# Substitutions in a nanobody against a lactococcin 972 family bacteriocin

The site on this lactococcin 972 family bacteriocin posed a mixed chemical problem. Its strands exposed aromatic and methionine side chains among small and polar residues, with an aspartate in a neighbouring loop. A binder had to cover the greasy surface while accommodating the polar groups around it.

Target sequence: MKIKTLVAAAVVGVAALMPSASQAATAATGGFYWSPDGGAQSASLNDPRSGHCYTLRGTHPPFYAMNATDRTARYYSSAGCSGYRGSVAPGMSGNVTRYVKFG

Starting nanobody (VHH): QVQLQESGGGSVQPGGSLTLSCAASGYTSSIIATGWFRQAPGKENEGVAAIVRPRDRTTYADSVKGRFTISRDNAKDTVYLRMNSLKPEDTAIYYCASFVLLAPGTLPKEYWGQGTQVTVSS

In silico complex, binder last:
């Protein structure tokens, strides 16, 4: 009962024709950007998979990051995304740890 | 460079509606995301809604879902926030902000508008 298969949004558009039960395969739309070395160069994840734990490359965590995706970026203290530390909402920037999950 | 100008703020009674506009100028084709944010007196800045390119996917804070709608008019380089069923707790200065990616491999630049006041009081 916790899964709303038709999530009201899926019923109102073309998305209603897609599998509504799958959450593991969906991806965010947009880019997530961070400063791997503390300078002006960026690294990015494009259309990152929801629920997947990313390990951000770089030499200077915490990283300044900018979330230009449509999903909240949650960051964690440990590999595999355990030890929740905080989040960066869509359209926001902030300092993140090395381990990030979208969803 | 990108410049953002908000408009459409004002005073309304609870249950009323307002539409905010965020007009963008400059390198507007390089905008990759635009969001609306608000700050009430004594509170931290709060994300309200965002629209993300290239597919104009939208997202909303839980406190405004079902009441607020963000949209973009490409012809006018303007992002709108239509606010319905306004409550006193929606009273705040509302800001739009955009991420602009001018060159591959660089961090986006962040540009903010000056803000527009929304007041909801009986």
């Amino acid at each position: 009962m916790k899964i709303k298969t038709l999530v009201a949004a899926a019923v109102v558009g073309v998305a209603a024709l897609m599998p509504s039960a799958s959450q593991a395969a969906t991806a965010a739309t947009g880019g997530f950007y961070w400063s791997p070395d503390g300078g002006a160069q960026s690294a990015s994840l494009n259309d990152p998979r929801s629920g997947h734990c990313y390990t951000l490359r770089g030499t200077h965590p915490p990283f300044y990051a900018m979330n230009a995706t449509d999903r909240t970026a949650r960051y964690y203290s440990s590999a595999g995304c355990s030890g929740y530390r905080g989040s960066v909402a869509p359209g926001m920037s902030g300092n993140v740890t090395r381990y990030v999950k979208f969803g | 460079q990108v410049q953002l100008q908000e408009s459409g703020g004002g005073s309304v009674q609870p249950g009323g509606s307002l539409t905010l506009s965020c007009a963008a100028s400059g390198y507007t084709s390089s905008i990759i995301a635009t969001g609306w944010f608000r700050q009430a007196p004594g509170k931290e800045n709060e994300g309200v809604a965002a629209i993300v390119r290239p597919r104009d996917r939208t997202t909303y804070a839980d406190s405004v879902k079902g009441r607020f709608t963000i949209s973009r008019d490409n012809a006018k380089d303007t992002v709108y926030l239509r606010m319905n069923s306004l409550k006193p707790e929606d009273t705040a200065i509302y800001y739009c902000a955009s991420f602009v990616l001018l060159a591959p491999g660089t961090l986006p630049k962040e540009y903010w508008g000056q803000g527009t006041q929304v007041t909801v009081s009986s």

All structures and all effects of substitutions were computed, not measured. Each round modified the template, meaning the best design up to that point. Numbering is sequential along each chain and follows no antibody scheme.

## Round 1: Leu107 to Ile

In the binder's CDR3, Leu107 rested against target Tyr33, Trp34, Ser42 and Met66. When Ile was tried, predicted binding dropped sharply. The variant could not be placed reliably, perhaps because branching next to the backbone fitted this patch poorly.

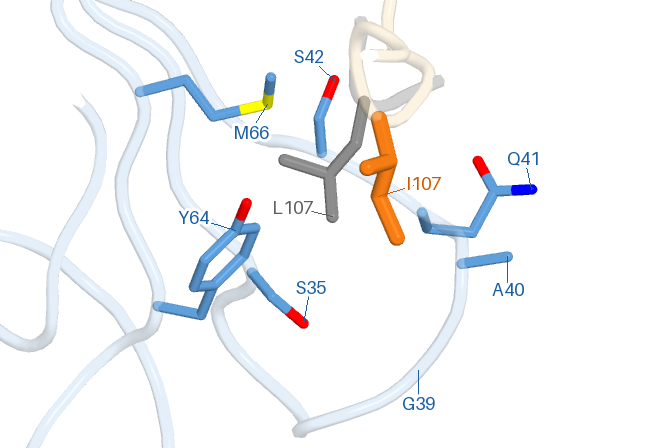
Leu107 to Ile laid onto the earlier pose, with the old side chain gray, the new one orange and target residues, including Ser42, Tyr64 and Met66, blue. In every panel, a dashed line is a polar contact in that particular model; the text goes by what most predictions agree on, which may be fewer bonds.

## Round 2: Phe99 to Leu and Leu107 to Phe

CDR3's Phe99 covered target Met66, Asn67, Ala68, Gly91 and Met92, while Leu107 lay on the Tyr33 patch. The prediction for Leu99 with Phe107 was, in short, much worse. No dependable pose emerged, and neither substitution could be blamed separately.

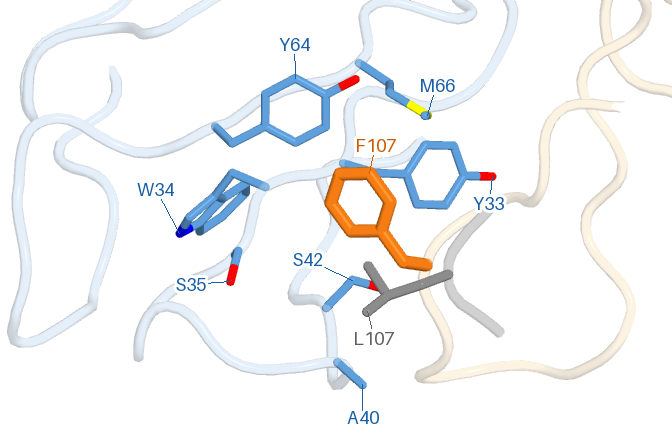
Leu107 to Phe near target Tyr33, Trp34, Tyr64 and Met66.

## Round 3: Phe99 to Tyr

This substitution added a hydroxyl to the binder ring lying over target Met66 and Gly91. The variant performed worse than the template in the prediction. Tyr99 kept target Met66 and hydrogen-bonded to Ser93, but the pose shifted and the ring's other contacts vanished. Binder Leu107 and Pro108 also left target Met66, suggesting that accommodating the hydroxyl cost packing.

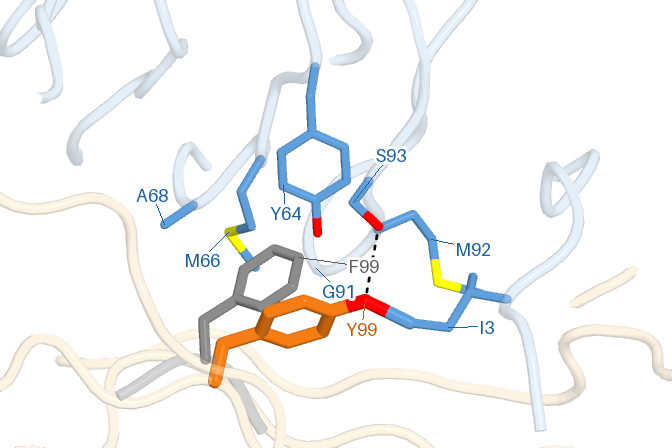
Phe99 to Tyr near target Met66, Gly91, Met92 and Ser93.

## Round 4: Ile32 to Trp and Gly105 to Ser

CDR1's Ile32 touched target Tyr33 and Ala68, and CDR3's Gly105 hydrogen-bonded through its backbone to target Ser42. The binder bearing Trp32 and Ser105 was predicted to underperform the template badly. Its placement was uncertain, so either the indole's bulk or the loss of glycine's backbone freedom could have been responsible.

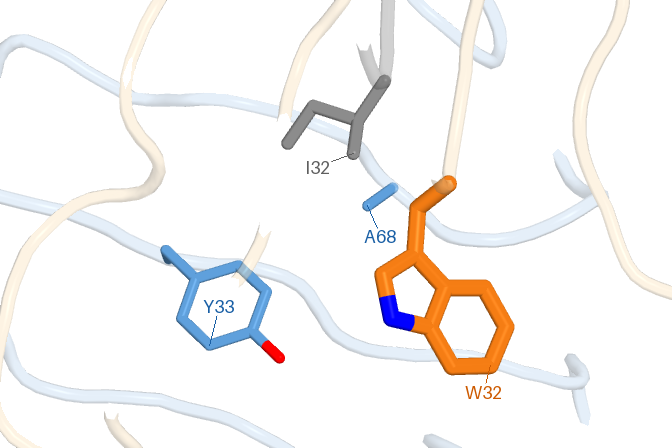
Ile32 to Trp beside target Tyr33 and Ala68.

## Round 5: Thr106 to Ile

CDR3's Thr106 met target Ser42 through a backbone hydrogen bond. With Ile there, the binder's modelled hold was stronger, and this variant became the template. The same bond persisted without new packing at this position, so its contacts did not explain the gain.

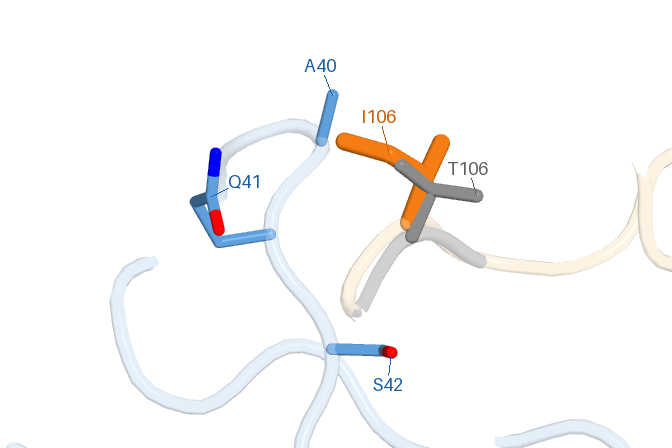
Thr106 to Ile beside target Ala40, Gln41 and Ser42.

## Round 6: Ile32 to Phe and Arg57 to Asp

Binder Ile32 sat against target Tyr33 and Ala68, and CDR2's Arg57 against target Thr29 and Asp70. Relative to the template, Phe32 with Asp57 greatly lowered predicted affinity. No reliable pose was found. Repulsion between Asp57 and target Asp70 was plausible, but so was crowding by the new ring.

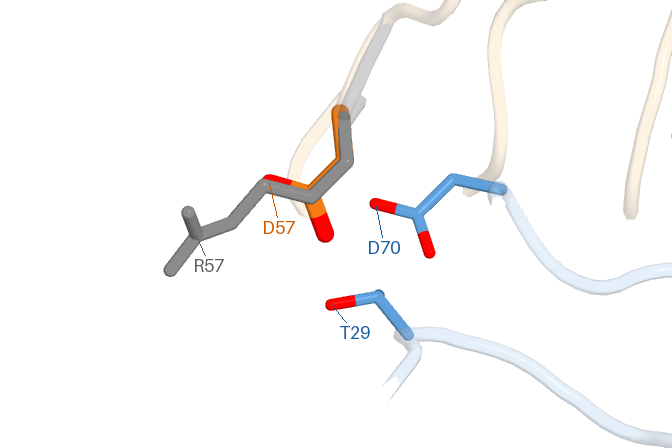
Arg57 to Asp laid onto the earlier pose, near target Thr29 and Asp70.

## Round 7: Ile32 to Glu and Ile106 to Leu

Binder Ile32 offered a nonpolar surface to target Tyr33 and Ala68, while the Ile106 backbone bonded to target Ser42. When Glu32 and Leu106 were tried together, computed binding fell. Glu32 traded its packing for a hydrogen bond to Tyr33, and Leu106 reached target Ala40 and Gln41. Partly burying a carboxylate may have been costly, though this round did not isolate that effect.

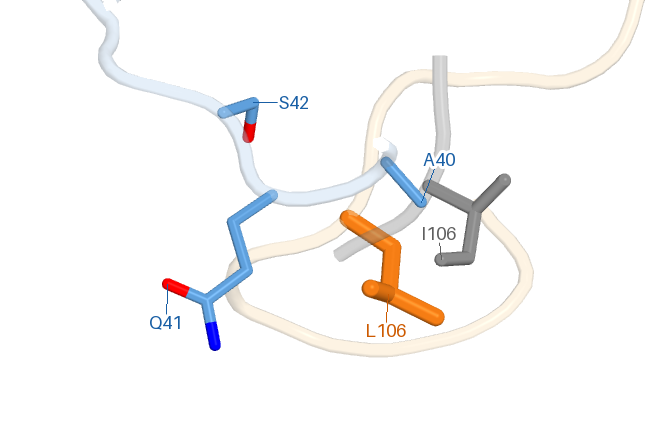
Ile106 to Leu near target Ala40, Gln41 and Ser42.

## Round 8: Leu107 to Ile

In this template, binder Leu107 contacted target Tyr33, Trp34, Ser35, Ser42, Tyr64 and Met66, with a backbone hydrogen bond to Ala40. The predicted verdict on Ile was, in a word, worse. It kept most contacts, exchanging Ser35 for packing against Ala40. As in round 1, shape was the likely issue, since the two isomers are similarly greasy.

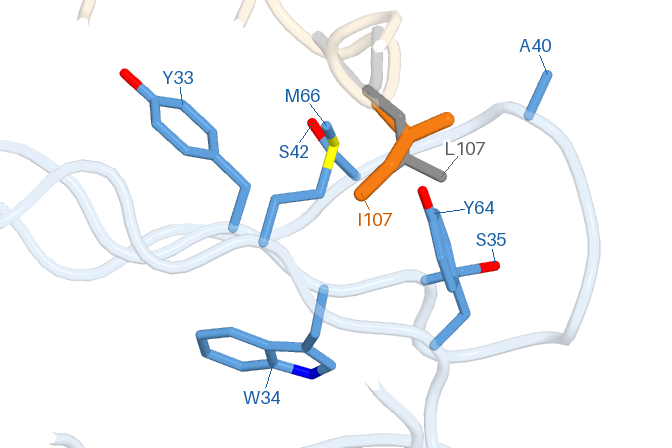
Leu107 to Ile among target Tyr33, Trp34, Ser35, Ala40 and Tyr64.

## Round 9: Ile106 to Leu

Binder Ile106, whose backbone bonded to target Ser42, was now replaced alone. The Leu variant was predicted to perform worse than the template. It kept the bond and added contact with target Ala40, which left the loss unexplained. Round 7's decline therefore could not simply be assigned to Glu32.

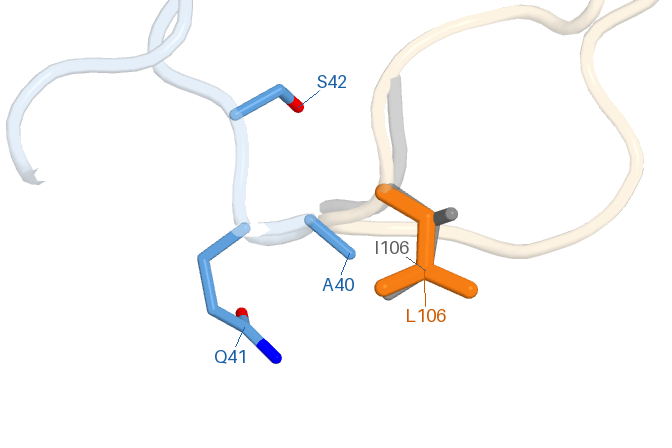
Ile106 to Leu beside target Ala40, Gln41 and Ser42.

## Round 10: Leu107 to Phe

Binder Leu107 occupied the patch around target Tyr33, Trp34, Tyr64 and Met66. The binder bearing Phe outperformed the template in the prediction and replaced it. The ring kept those neighbours, gained target Ala65 and lost Ser35. The pose shifted too, moving binder Ala50 from target Pro90 to Gly91.

A broad, flat ring probably suited this aromatic patch. Round 2's loss may thus have come from Leu99 or from the different template.

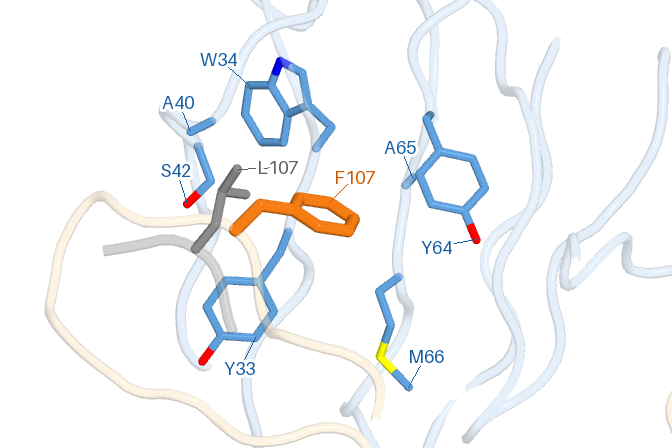
Leu107 to Phe, with the old binder laid onto the new pose, among target Tyr33, Trp34, Tyr64, Ala65 and Met66.

## Round 11: Pro108 to Gln

CDR3's Pro108 leaned on target Tyr33. In the Gln variant, the binder's predicted hold was far weaker. No trustworthy pose remained. Proline restricts the backbone, so it may have positioned neighbouring Phe107 as well as covering the tyrosine.

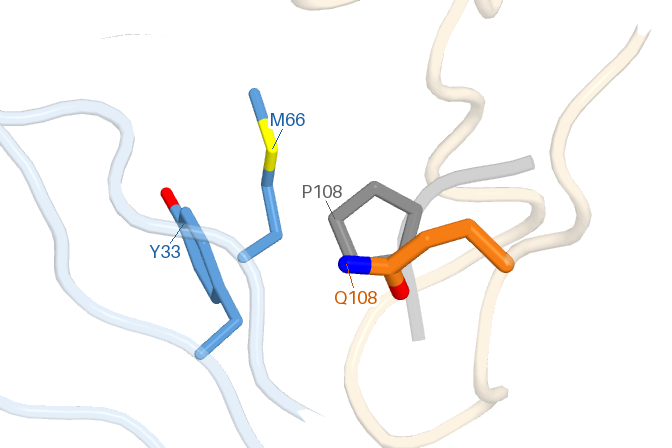
Pro108 to Gln near target Tyr33 and Met66.

## Round 12: Arg57 to Ile

Binder Arg57 lay against target Asp70 and Pro90 and hydrogen-bonded to the Asp70 backbone. With the template as baseline, Ile lowered expected affinity. The pose moved, and Ile57 retained only the packing against Asp70. A short, uncharged side chain probably lacked the reach and polarity that suited this acidic spot.

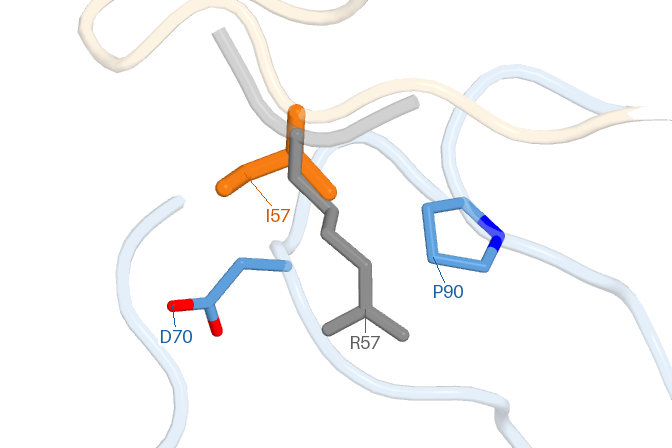
Arg57 to Ile near target Asp70 and Pro90.

## Round 13: Ala50 to Glu

CDR2's Ala50 sat against target Gly91. When Glu was tried, modelled binding fell steeply. The complex could not be predicted with confidence, possibly because this close approach left little room for a long, charged side chain.

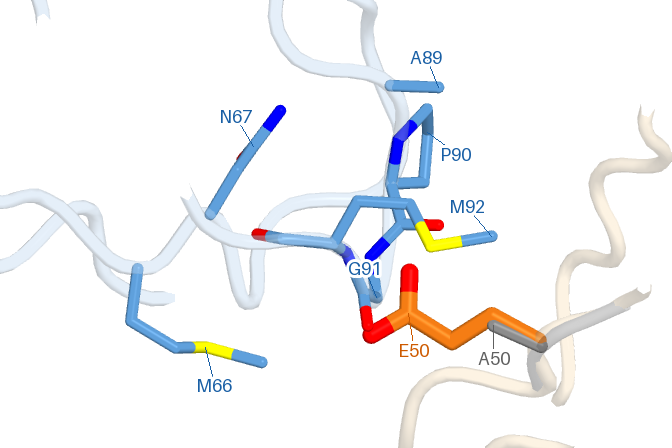
Ala50 to Glu laid onto the earlier pose, near target Pro90, Gly91 and Met92.

## Round 14: Pro54 to Ala and Arg57 to Lys

In CDR2, Pro54 touched target Thr29 and Asp70, and Arg57 spanned target Asp70 and Pro90. In a word, the prediction for Ala54 with Lys57 was better, and both were carried forward. Ala54 kept Thr29, Lys57 kept the arginine's packing without its hydrogen bond, and binder Arg55 gained contact with Thr29. The loop may have settled better while retaining its charge, but neither substitution could be credited alone.

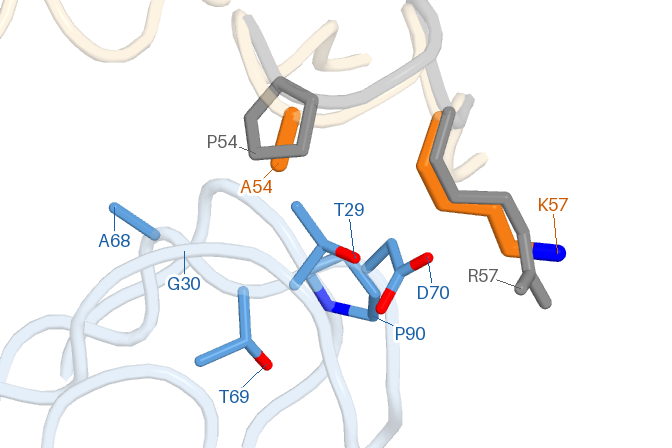
Pro54 to Ala and Arg57 to Lys near target Thr29, Asp70 and Pro90.

## Round 15: Ala54 to Ser and Ile106 to Arg

Binder Ala54 contacted target Thr29, whereas Ile106 only grazed target Ala40 and Ser42. The variant with Ser54 and Arg106 was predicted to perform about on par with the template, which was retained. Ser54 added a hydrogen bond to the Thr29 backbone and Arg106 stayed peripheral, while CDR3 lost its backbone pairing with Ala40 and Ser42. Gains and losses may have cancelled.

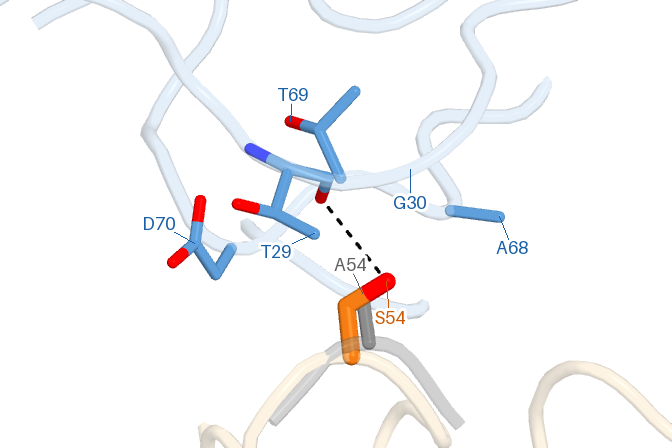
Ala54 to Ser near target Thr29, Gly30 and Asp70.

## Round 16: Leu101 to Ile and Phe107 to Glu

CDR3's Leu101 touched target Tyr33, and Phe107 filled the adjoining aromatic patch. The binder bearing Ile101 and Glu107 fell far short of the template in the prediction. Ile101 still met Tyr33, but Glu107 contacted only target Ala40. Replacing the ring with a charge was the likelier cause, although it was not tested alone.

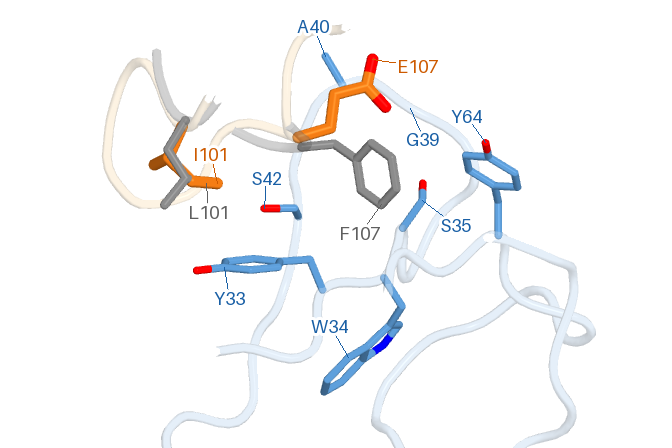
Phe107 to Glu and Leu101 to Ile near target Tyr33, Trp34, Ala40 and Tyr64.

## Round 17: Phe99 to Trp

Binder Phe99 now rested only on target Met66. In the Trp variant, the computed hold was essentially unchanged, and the template stayed. The indole also reached target Tyr64 and Ser93, but binder Glu110 lost its hydrogen bond to Tyr64, perhaps offsetting the extra packing.

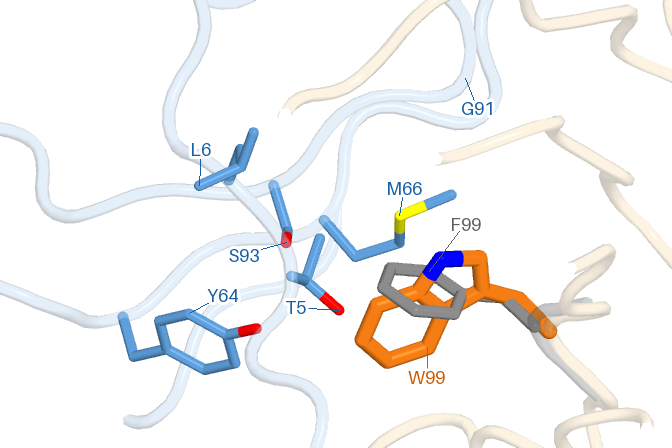
Phe99 to Trp near target Tyr64, Met66 and Ser93.

## Pro54 to Ala, Arg57 to Lys, Thr106 to Ile and Leu107 to Phe together

The best design, reached in round 14, carried these four substitutions. It was predicted to bind far better than the starting nanobody, with a confidently modelled interface.

Final sequence: QVQLQESGGGSVQPGGSLTLSCAASGYTSSIIATGWFRQAPGKENEGVAAIVRARDKTTYADSVKGRFTISRDNAKDTVYLRMNSLKPEDTAIYYCASFVLLAPGIFPKEYWGQGTQVTVSS

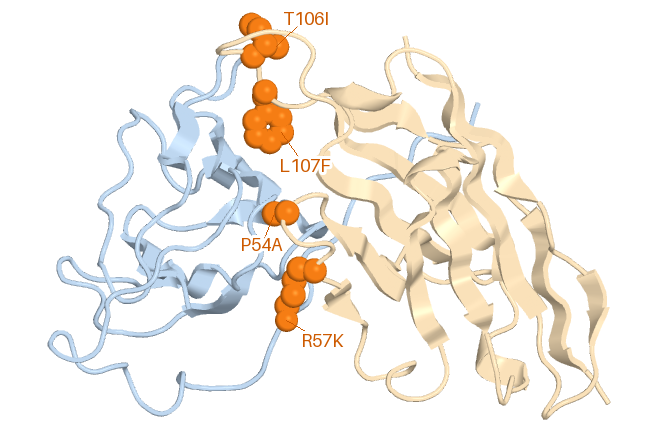
The final complex, with the target pale blue, the binder pale orange and the substituted side chains as orange spheres.

## What the target wanted from a binder

The predictions favored a CDR3 built around Phe107, spread across target Tyr33, Trp34, Tyr64 and Met66. Binder Ile32, Leu101 and Pro108 supplied nonpolar cover for Tyr33, and the backbones of binder Gly105 and Phe107 paired with target Ser42 and Ala40. Phe or Trp suited binder position 99, over target Met66. Ile was preferred to Thr or Leu at 106, for reasons the contacts did not reveal.

In CDR2, the predictions favored small residues at 50 and 54, facing target Gly91 and Thr29, and a long, positive side chain at 57. The latter lay beside target Asp70, which also formed a salt bridge with binder Arg55.

The single substitutions to avoid, by prediction, were Glu at 50, Ile at 57 or 107, Tyr at 99, Leu at 106 and Gln at 108. Aromatics or Glu at 32 and acids at 57 or 107 were suspect, but appeared only in paired changes. Added contacts or hydrogen bonds did not by themselves ensure better predicted binding.